# Minibinder design against an Actinomycetes beta helix protein

The site on this target, a right-handed beta helix domain-containing protein from Actinomycetes, poses a problem of mixed chemistry. Its strands expose phenylalanine, valine, methionine and threonine side chains, while the adjoining loops carry amides and charges of both signs. An 80-residue helical minibinder has to cover the nonpolar surface while accommodating the polar groups around it. All structures and binding outcomes described here are computed rather than measured.

Target sequence: MIKRHIRYVACLATLAGAGIGCTAATAAGPDTHVVRPGQSIQKAVDAARSGDTILLTGGTYRESVRMTKSGVTLRGVGPSTVITPGPNSNACARAGSGICVEGTDGHPVEDATVEALTLSGFAKNGLWATRTVRLTVRQVSAEQNKQWGIAQERSTHGTFLDNTVRGSDNAGLFLANMTDAEGGAQDTRGTVVARNQLEDNRVGVTLRRLRNLTVSNNDFTKNCAAVFVVGDENKPRGGALTVSDNFVHGNNKSCPKADRLPEVQGAGIVLTGTESALVTRNVVTDQAGTGVSPFSGGIVLFKSMVGALSEKNQVSGNTLMRNTPADLVNADTGKDNTFQDNSCKSSKPSGLC

Starting binder sequence: NKKKLRDLVDEEFDKDGDDDDDTKKLRKAIKEIIDESKTDDEILDRLVKLLDRVIKEGSSVSNPQRVRRVIHLVFKEIHK

The two are predicted to dock like this:
Amino acid sequence: MIKRHIRYVACLATLAGAGIGCTAATAAGPDTHVVRPGQSIQKAVDAARSGDTILLTGGTYRESVRMTKSGVTLRGVGPSTVITPGPNSNACARAGSGICVEGTDGHPVEDATVEALTLSGFAKNGLWATRTVRLTVRQVSAEQNKQWGIAQERSTHGTFLDNTVRGSDNAGLFLANMTDAEGGAQDTRGTVVARNQLEDNRVGVTLRRLRNLTVSNNDFTKNCAAVFVVGDENKPRGGALTVSDNFVHGNNKSCPKADRLPEVQGAGIVLTGTESALVTRNVVTDQAGTGVSPFSGGIVLFKSMVGALSEKNQVSGNTLMRNTPADLVNADTGKDNTFQDNSCKSSKPSGLC
Amino acid sequence: NKKKLRDLVDEEFDKDGDDDDDTKKLRKAIKEIIDESKTDDEILDRLVKLLDRVIKEGSSVSNPQRVRRVIHLVFKEIHK
Repeated sequence: MIKRHIRYVACLATLAGAGIGCTAATAAGPDTHVVRPGQSIQKAVDAARSGDTILLTGGTYRESVRMTKSGVTLRGVGPSTVITPGPNSNACARAGSGICVEGTDGHPVEDATVEALTLSGFAKNGLWATRTVRLTVRQVSAEQNKQWGIAQERSTHGTFLDNTVRGSDNAGLFLANMTDAEGGAQDTRGTVVARNQLEDNRVGVTLRRLRNLTVSNNDFTKNCAAVFVVGDENKPRGGALTVSDNFVHGNNKSCPKADRLPEVQGAGIVLTGTESALVTRNVVTDQAGTGVSPFSGGIVLFKSMVGALSEKNQVSGNTLMRNTPADLVNADTGKDNTFQDNSCKSSKPSGLC
Repeated sequence: NKKKLRDLVDEEFDKDGDDDDDTKKLRKAIKEIIDESKTDDEILDRLVKLLDRVIKEGSSVSNPQRVRRVIHLVFKEIHK
């Protein structure tokens, strides 16, 4: 690892010599690459170096973008910077995704940032990330994408902050150990999902086979389910995570069974096959859908379809009102799940409030 | 007991030191909800609606947290 402080001094000596190659290497700090509608984002991404920013002005860009270099920031000017499907044919475009942040085994993409832009109408994902470390996604609007709004696999230290995710056919945010294989839960090493708005998705946030992350201060409404945690049977188990300080309200969209996805409506926070999760200080109201779903309720522990039990979970300090069939539902036979200090009126079985 | 509910609100807000103008307006709005509502259920419903509005305004991370905490404390006191 080369420290930044040393390399600039060496280049200055070469500049005095001839102004050859080292002059380019001694260019002052990181560059900003400005891109306007009609110009290629990918060309700027390909030209960028670690520390550089690609600044997209307002308007619509019809392009899928593949980011494989560490330390690059892709920044719009807010919701008016819109990226939609276009005619380009890189691997991200062929996968039907808008932005793809893609590391390889042994060479993750580190310190990438995507911010202040809209990802709209992709055949699969708005943003897809694999094999990343310290990816930041913030102030991104992901809308009307046909699978996941924003997704991450095989990654650690992620930050998903102040995003708005609407109208995803599957999860708004989908965070998993692996999407194409089975295995034990991944320690994400402190991934944070915070201050996001998740609206009108099938599921607001899905956490699949993960450990060591926080989902906090998010607003979930008009989804079929707000938060769905899948720990399942492989070891280490999914869990050791926190769902705290969220507002979970009116998640009553009706989602029929589709492929491997179960019917769901009126589900707040659902733990399946989950170990040692903390669900605390959430306000959970008005999960009151009229359809039939085994996951319905305010906060629900449910045995997974593969028989994995939820164990050692703590549900405490939550406020729950007007959730159907109950504010708290423990439909799991796993051991050492505790319910204490919750403000609620109804539970199945009785006595959990 | 509306007096006790107002005291809980003041205690919660006083934890963060002096209020700025937006926080003063929020504290006042919460106390008005408590004073004006005819039932305990109306208090809680209006506090939840306030939470929704404060989140959508997006001006502060801490104000939604204050409202969530107030909802929890008020619920506990009402159902004591």

In the starting model, binder helix 3 sets L44, V48, L51 and I55 against a patch that includes target F247, V283 and M321. Binder helix 4 runs from V61, beside target R195, to H79, beside target K345. Each variant is compared with the parent sequence, meaning the best design up to that point.

(1) The predicted effect of R68Y on affinity is strongly detrimental. In the parent sequence, R68 on helix 4 hydrogen-bonds to target N217 and the backbone of D245, and lies against D245 and V283. With tyrosine, the binder cannot be placed reliably, so there are no new contacts to compare. A broad, rigid ring may fit poorly where a flexible chain sat.

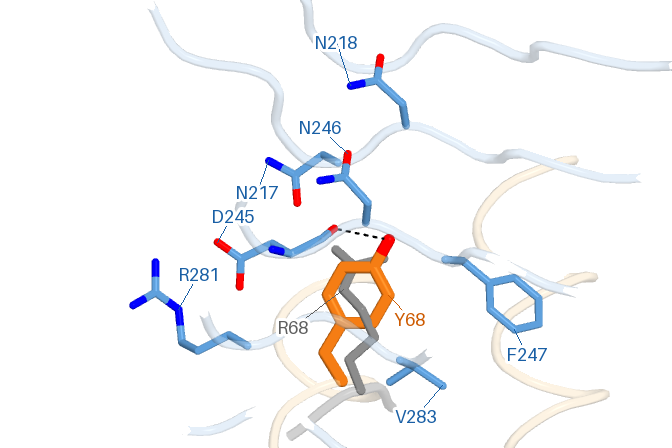
R68Y with target N217, D245 and V283, showing the old side chain in gray, the new one in orange and target residues in blue. Throughout, dashed lines are the polar contacts of just the one model drawn; the text follows the consensus of the predictions, so the two can differ.

(2) Modelling H79Y suggests better binding to the target. H79, at the end of helix 4, rests against target K345; tyrosine keeps that contact and adds a hydrogen bond to the same lysine, which plausibly explains the gain. Binder V61 also picks up a contact with target N217. H79Y is carried forward.

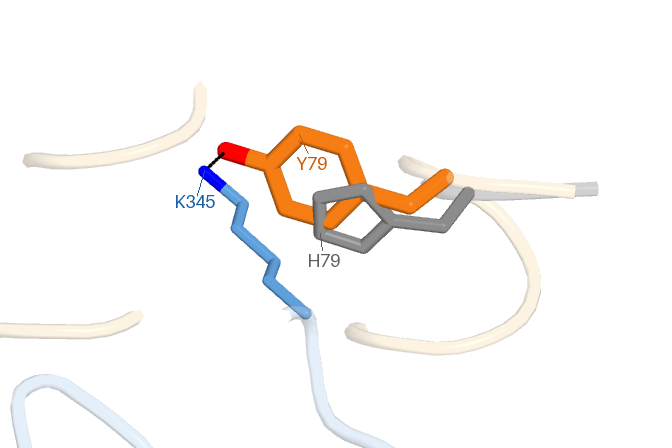
H79Y beside target K345.

(3) For V48E, predicted affinity is sharply down. V48 on helix 3 sits against target F247, and the glutamate variant yields no dependable model of the complex. The likely cost is that of pulling a carboxylate out of water and pressing it against an aromatic surface. Valine stays.

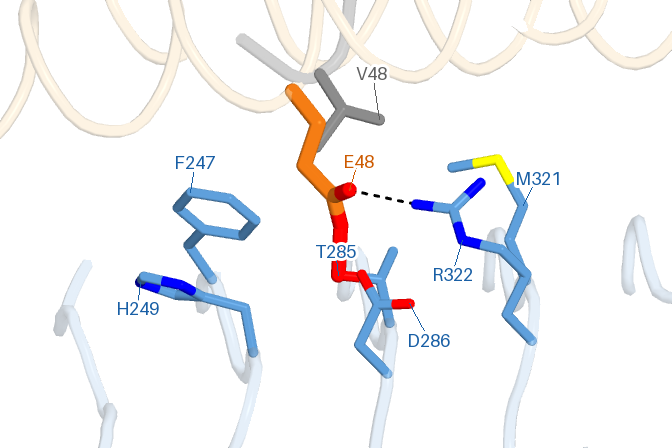
V48E with target F247, T285 and M321.

(4) Q65N reads as a gain for predicted binding. Q65 on helix 4 only grazes target N217, whereas the shorter asparagine hydrogen-bonds to it, apparently because its amide is better placed. Binder R68 gives up its own hydrogen bond to N217, so the target residue is exchanging one partner for another. Q65N joins H79Y in the parent sequence.

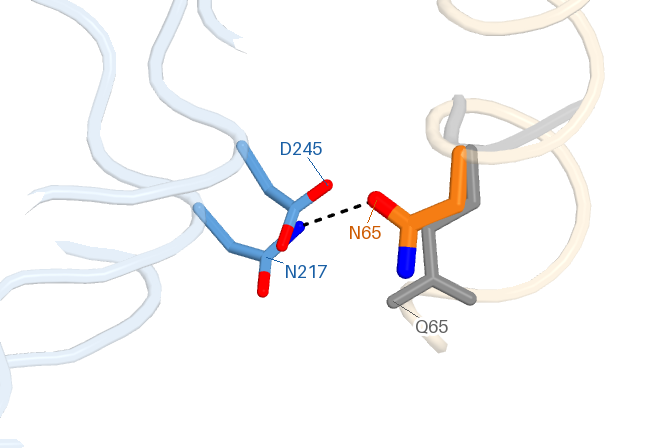
Q65N near target N217 and D245.

(5) T23A can be called neutral for predicted binding. The position lies on binder helix 2, and neither threonine nor alanine makes lasting contact with the target, which is consistent with the lack of effect. The replacement is not kept.

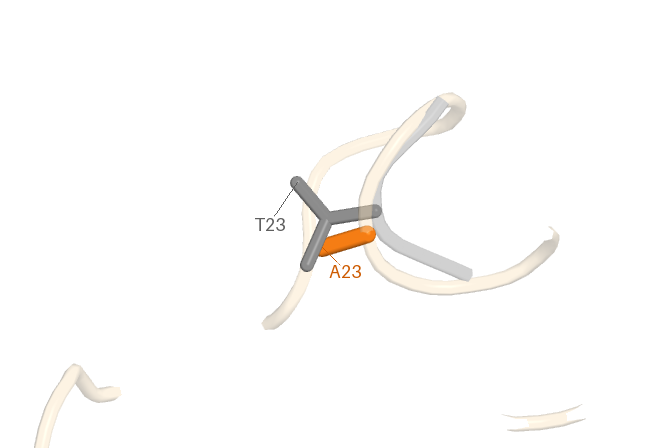
T23A, with no target residue close enough to be drawn.

(6) The expected effect of N65M on affinity is severely detrimental. Methionine loses the hydrogen bond to target N217 and finds no stable contact of its own. Binder V61 also leaves N217, and binder H72 loses its packing with target N342 and a backbone hydrogen bond with S343. Binder R68 regains N217, while I55 and K56 engage target D219, but these gains do not seem to compensate. Such scattered changes suggest that asparagine helps seat helix 4, and it is retained.

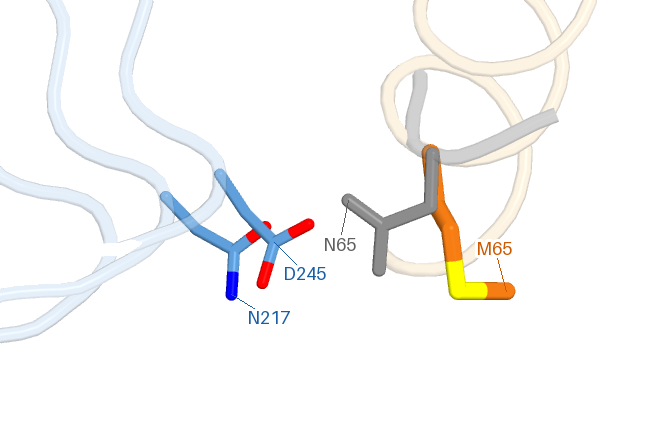
N65M near target N217 and D245.

(7) Modelling L44V suggests poorer binding to the target. Both residues contact target M321 from helix 3, but with the shorter valine, binder V48 also meets M321 and binder Y79 loses its hydrogen bond to target K345. The reach of leucine may set a spacing that suits this end of the interface. Leucine stays.

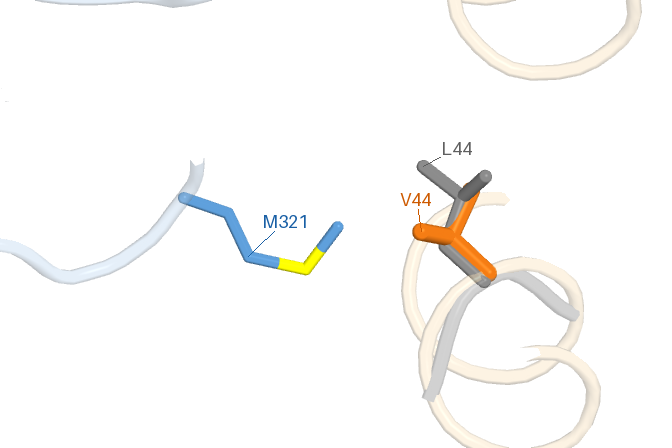
L44V beside target M321.

(8) For D41E, predicted affinity is essentially flat. D41 on helix 3 forms a salt bridge with target K345, while the longer glutamate makes only a marginal contact. The bridge therefore seems to contribute little, as is common for ion pairs open to water. The parent sequence keeps aspartate.

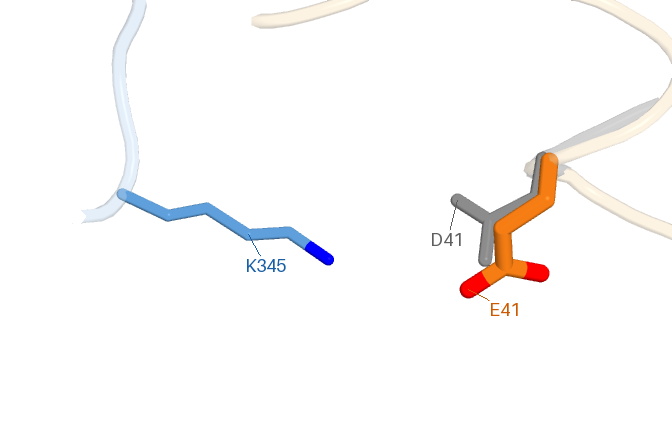
D41E beside target K345.

(9) H72L amounts to a large loss for predicted binding. H72 on helix 4 hydrogen-bonds to target T319 and S343 and fits against G317, D341 and N342. Leucine merely brushes this region, and the salt bridge from binder K76 to target D341 disappears too. This polar corner probably favors a flat ring that can donate and accept hydrogen bonds over a branched hydrocarbon. Histidine is retained.

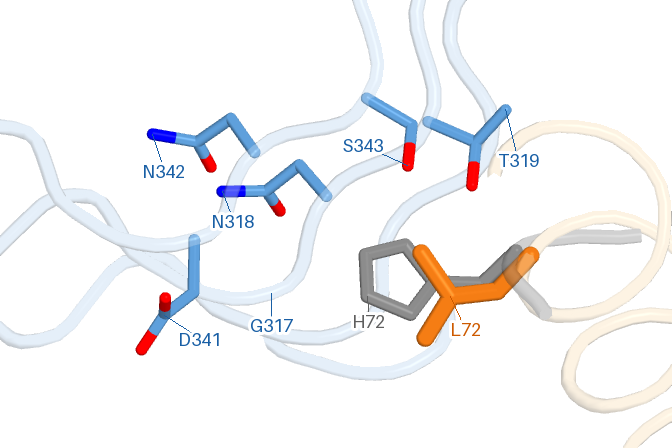
H72L among target G317, T319, D341, N342 and S343.

(10) I71L counts as neutral for predicted binding. I71 on helix 4 lies against target T319; leucine keeps this contact and also reaches target V283. Meanwhile, binder F75 loses its packing with target T319 and K345. The gain and the losses may roughly cancel, and the parent sequence is unchanged.

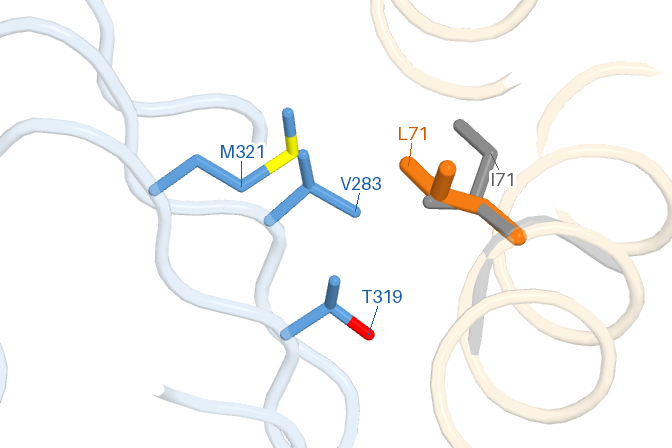
I71L with target V283, T319 and M321.

(11) The computed effect of R68E on affinity is detrimental. Glutamate still lies along target D245 and V283, but it lacks arginine's hydrogen bond to the D245 backbone and brings a negative charge close to that aspartate. Repulsion between the carboxylates is a likely cause, although this variant alone cannot separate it from the lost bond. Arginine stays.

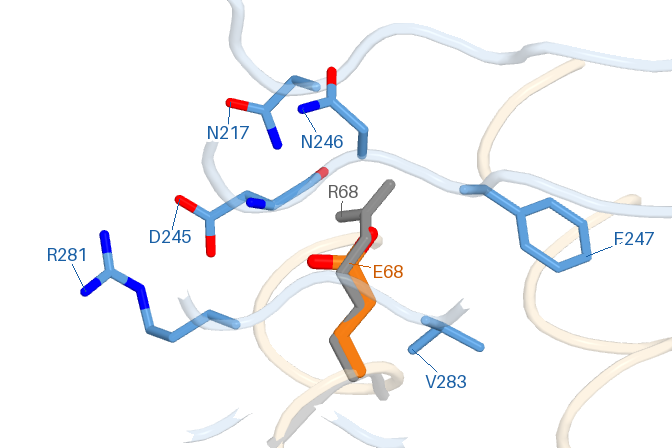
R68E with target D245, R281 and V283.

(12) Modelling V61A suggests roughly unchanged binding to the target. V61 on helix 4 touches target R195 and N217, and alanine keeps only N217. Packing against the flexible arginine at the edge of the site appears to be worth little. The replacement is not carried forward.

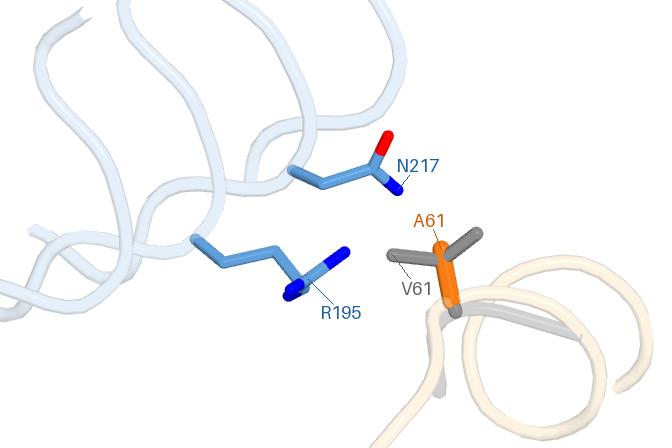
V61A near target R195 and N217.

(13) For D45E, predicted affinity stays about level. The salt bridge from D45 on helix 3 to target R322 dwindles to a glancing contact with glutamate. As at binder position 41, a close ion pair seems dispensable, though neither variant tests removing the charge. Aspartate remains.

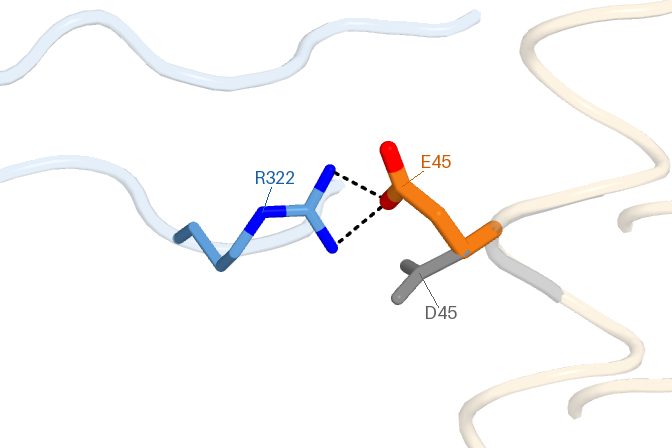
D45E beside target R322.

(14) R68M looks like a non-event for predicted binding. Methionine gives up the hydrogen bond to the target D245 backbone, keeps the packing with D245 and V283, and extends it to N246 and F247. Taken with the tyrosine and glutamate variants, this suggests that the position suits a long, flexible side chain without negative charge, and that extra packing can stand in for the hydrogen bond. The parent sequence keeps arginine.

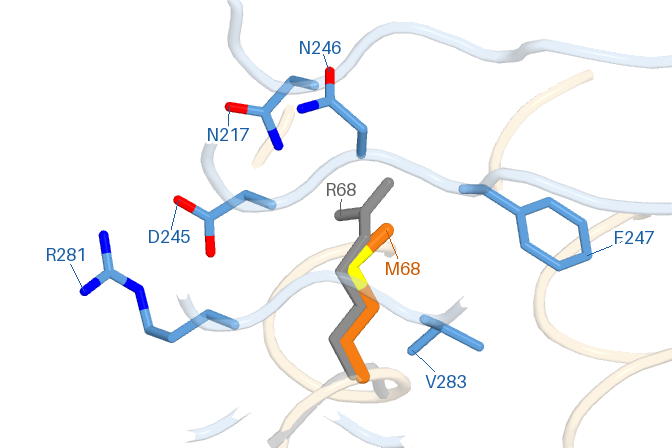
R68M with target D245, N246, F247 and V283.

(15) I71E rates as a heavy loser for predicted binding. Isoleucine rests on target T319, whereas glutamate leaves the binder without a credible bound arrangement. Since leucine is tolerated here, the probable difficulty is burying a charge against a largely nonpolar strand surface. The replacement is discarded.

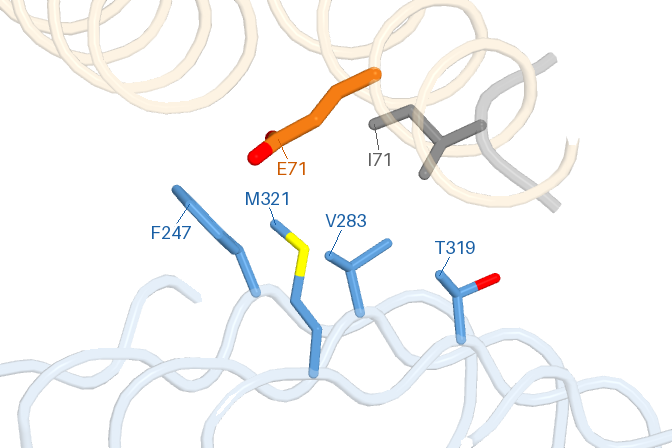
I71E with target F247, V283, T319 and M321.

The best design overall is Q65N/H79Y. It is predicted to bind far better than the starting design, and its interface is modelled with confidence.

Final binder sequence: NKKKLRDLVDEEFDKDGDDDDDTKKLRKAIKEIIDESKTDDEILDRLVKLLDRVIKEGSSVSNPNRVRRVIHLVFKEIYK

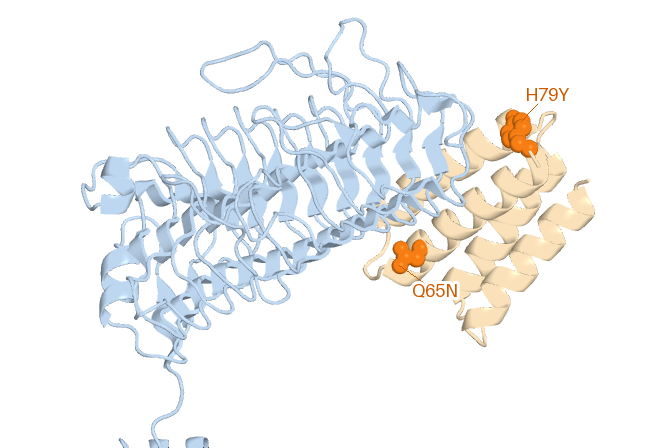
The final complex, with the target in pale blue, the binder in pale orange and the Q65N/H79Y side chains as orange spheres.

The predictions favor a binder with a nonpolar center and well-placed hydrogen bonds around it. In the center, they favor leucine over valine at binder position 44, against target M321; valine at 48, against target F247; and isoleucine or leucine at 71, against target T319. Binder L51, I55 and F75 extend this surface in the model but are not varied. Around it, they favor asparagine at binder position 65 for target N217, histidine at 72 for target T319 and S343, and tyrosine at 79 for target K345. Binder position 68 accepts arginine or methionine, while 23, 41, 45 and 61 tolerate the modest replacements tried.

The changes to avoid in the binder, by these predictions, are a carboxylate at 48 or 71, a negative charge or bulky ring at 68, a shorter side chain at 44, and nonpolar replacements that remove the hydrogen bonds at 65 and 72.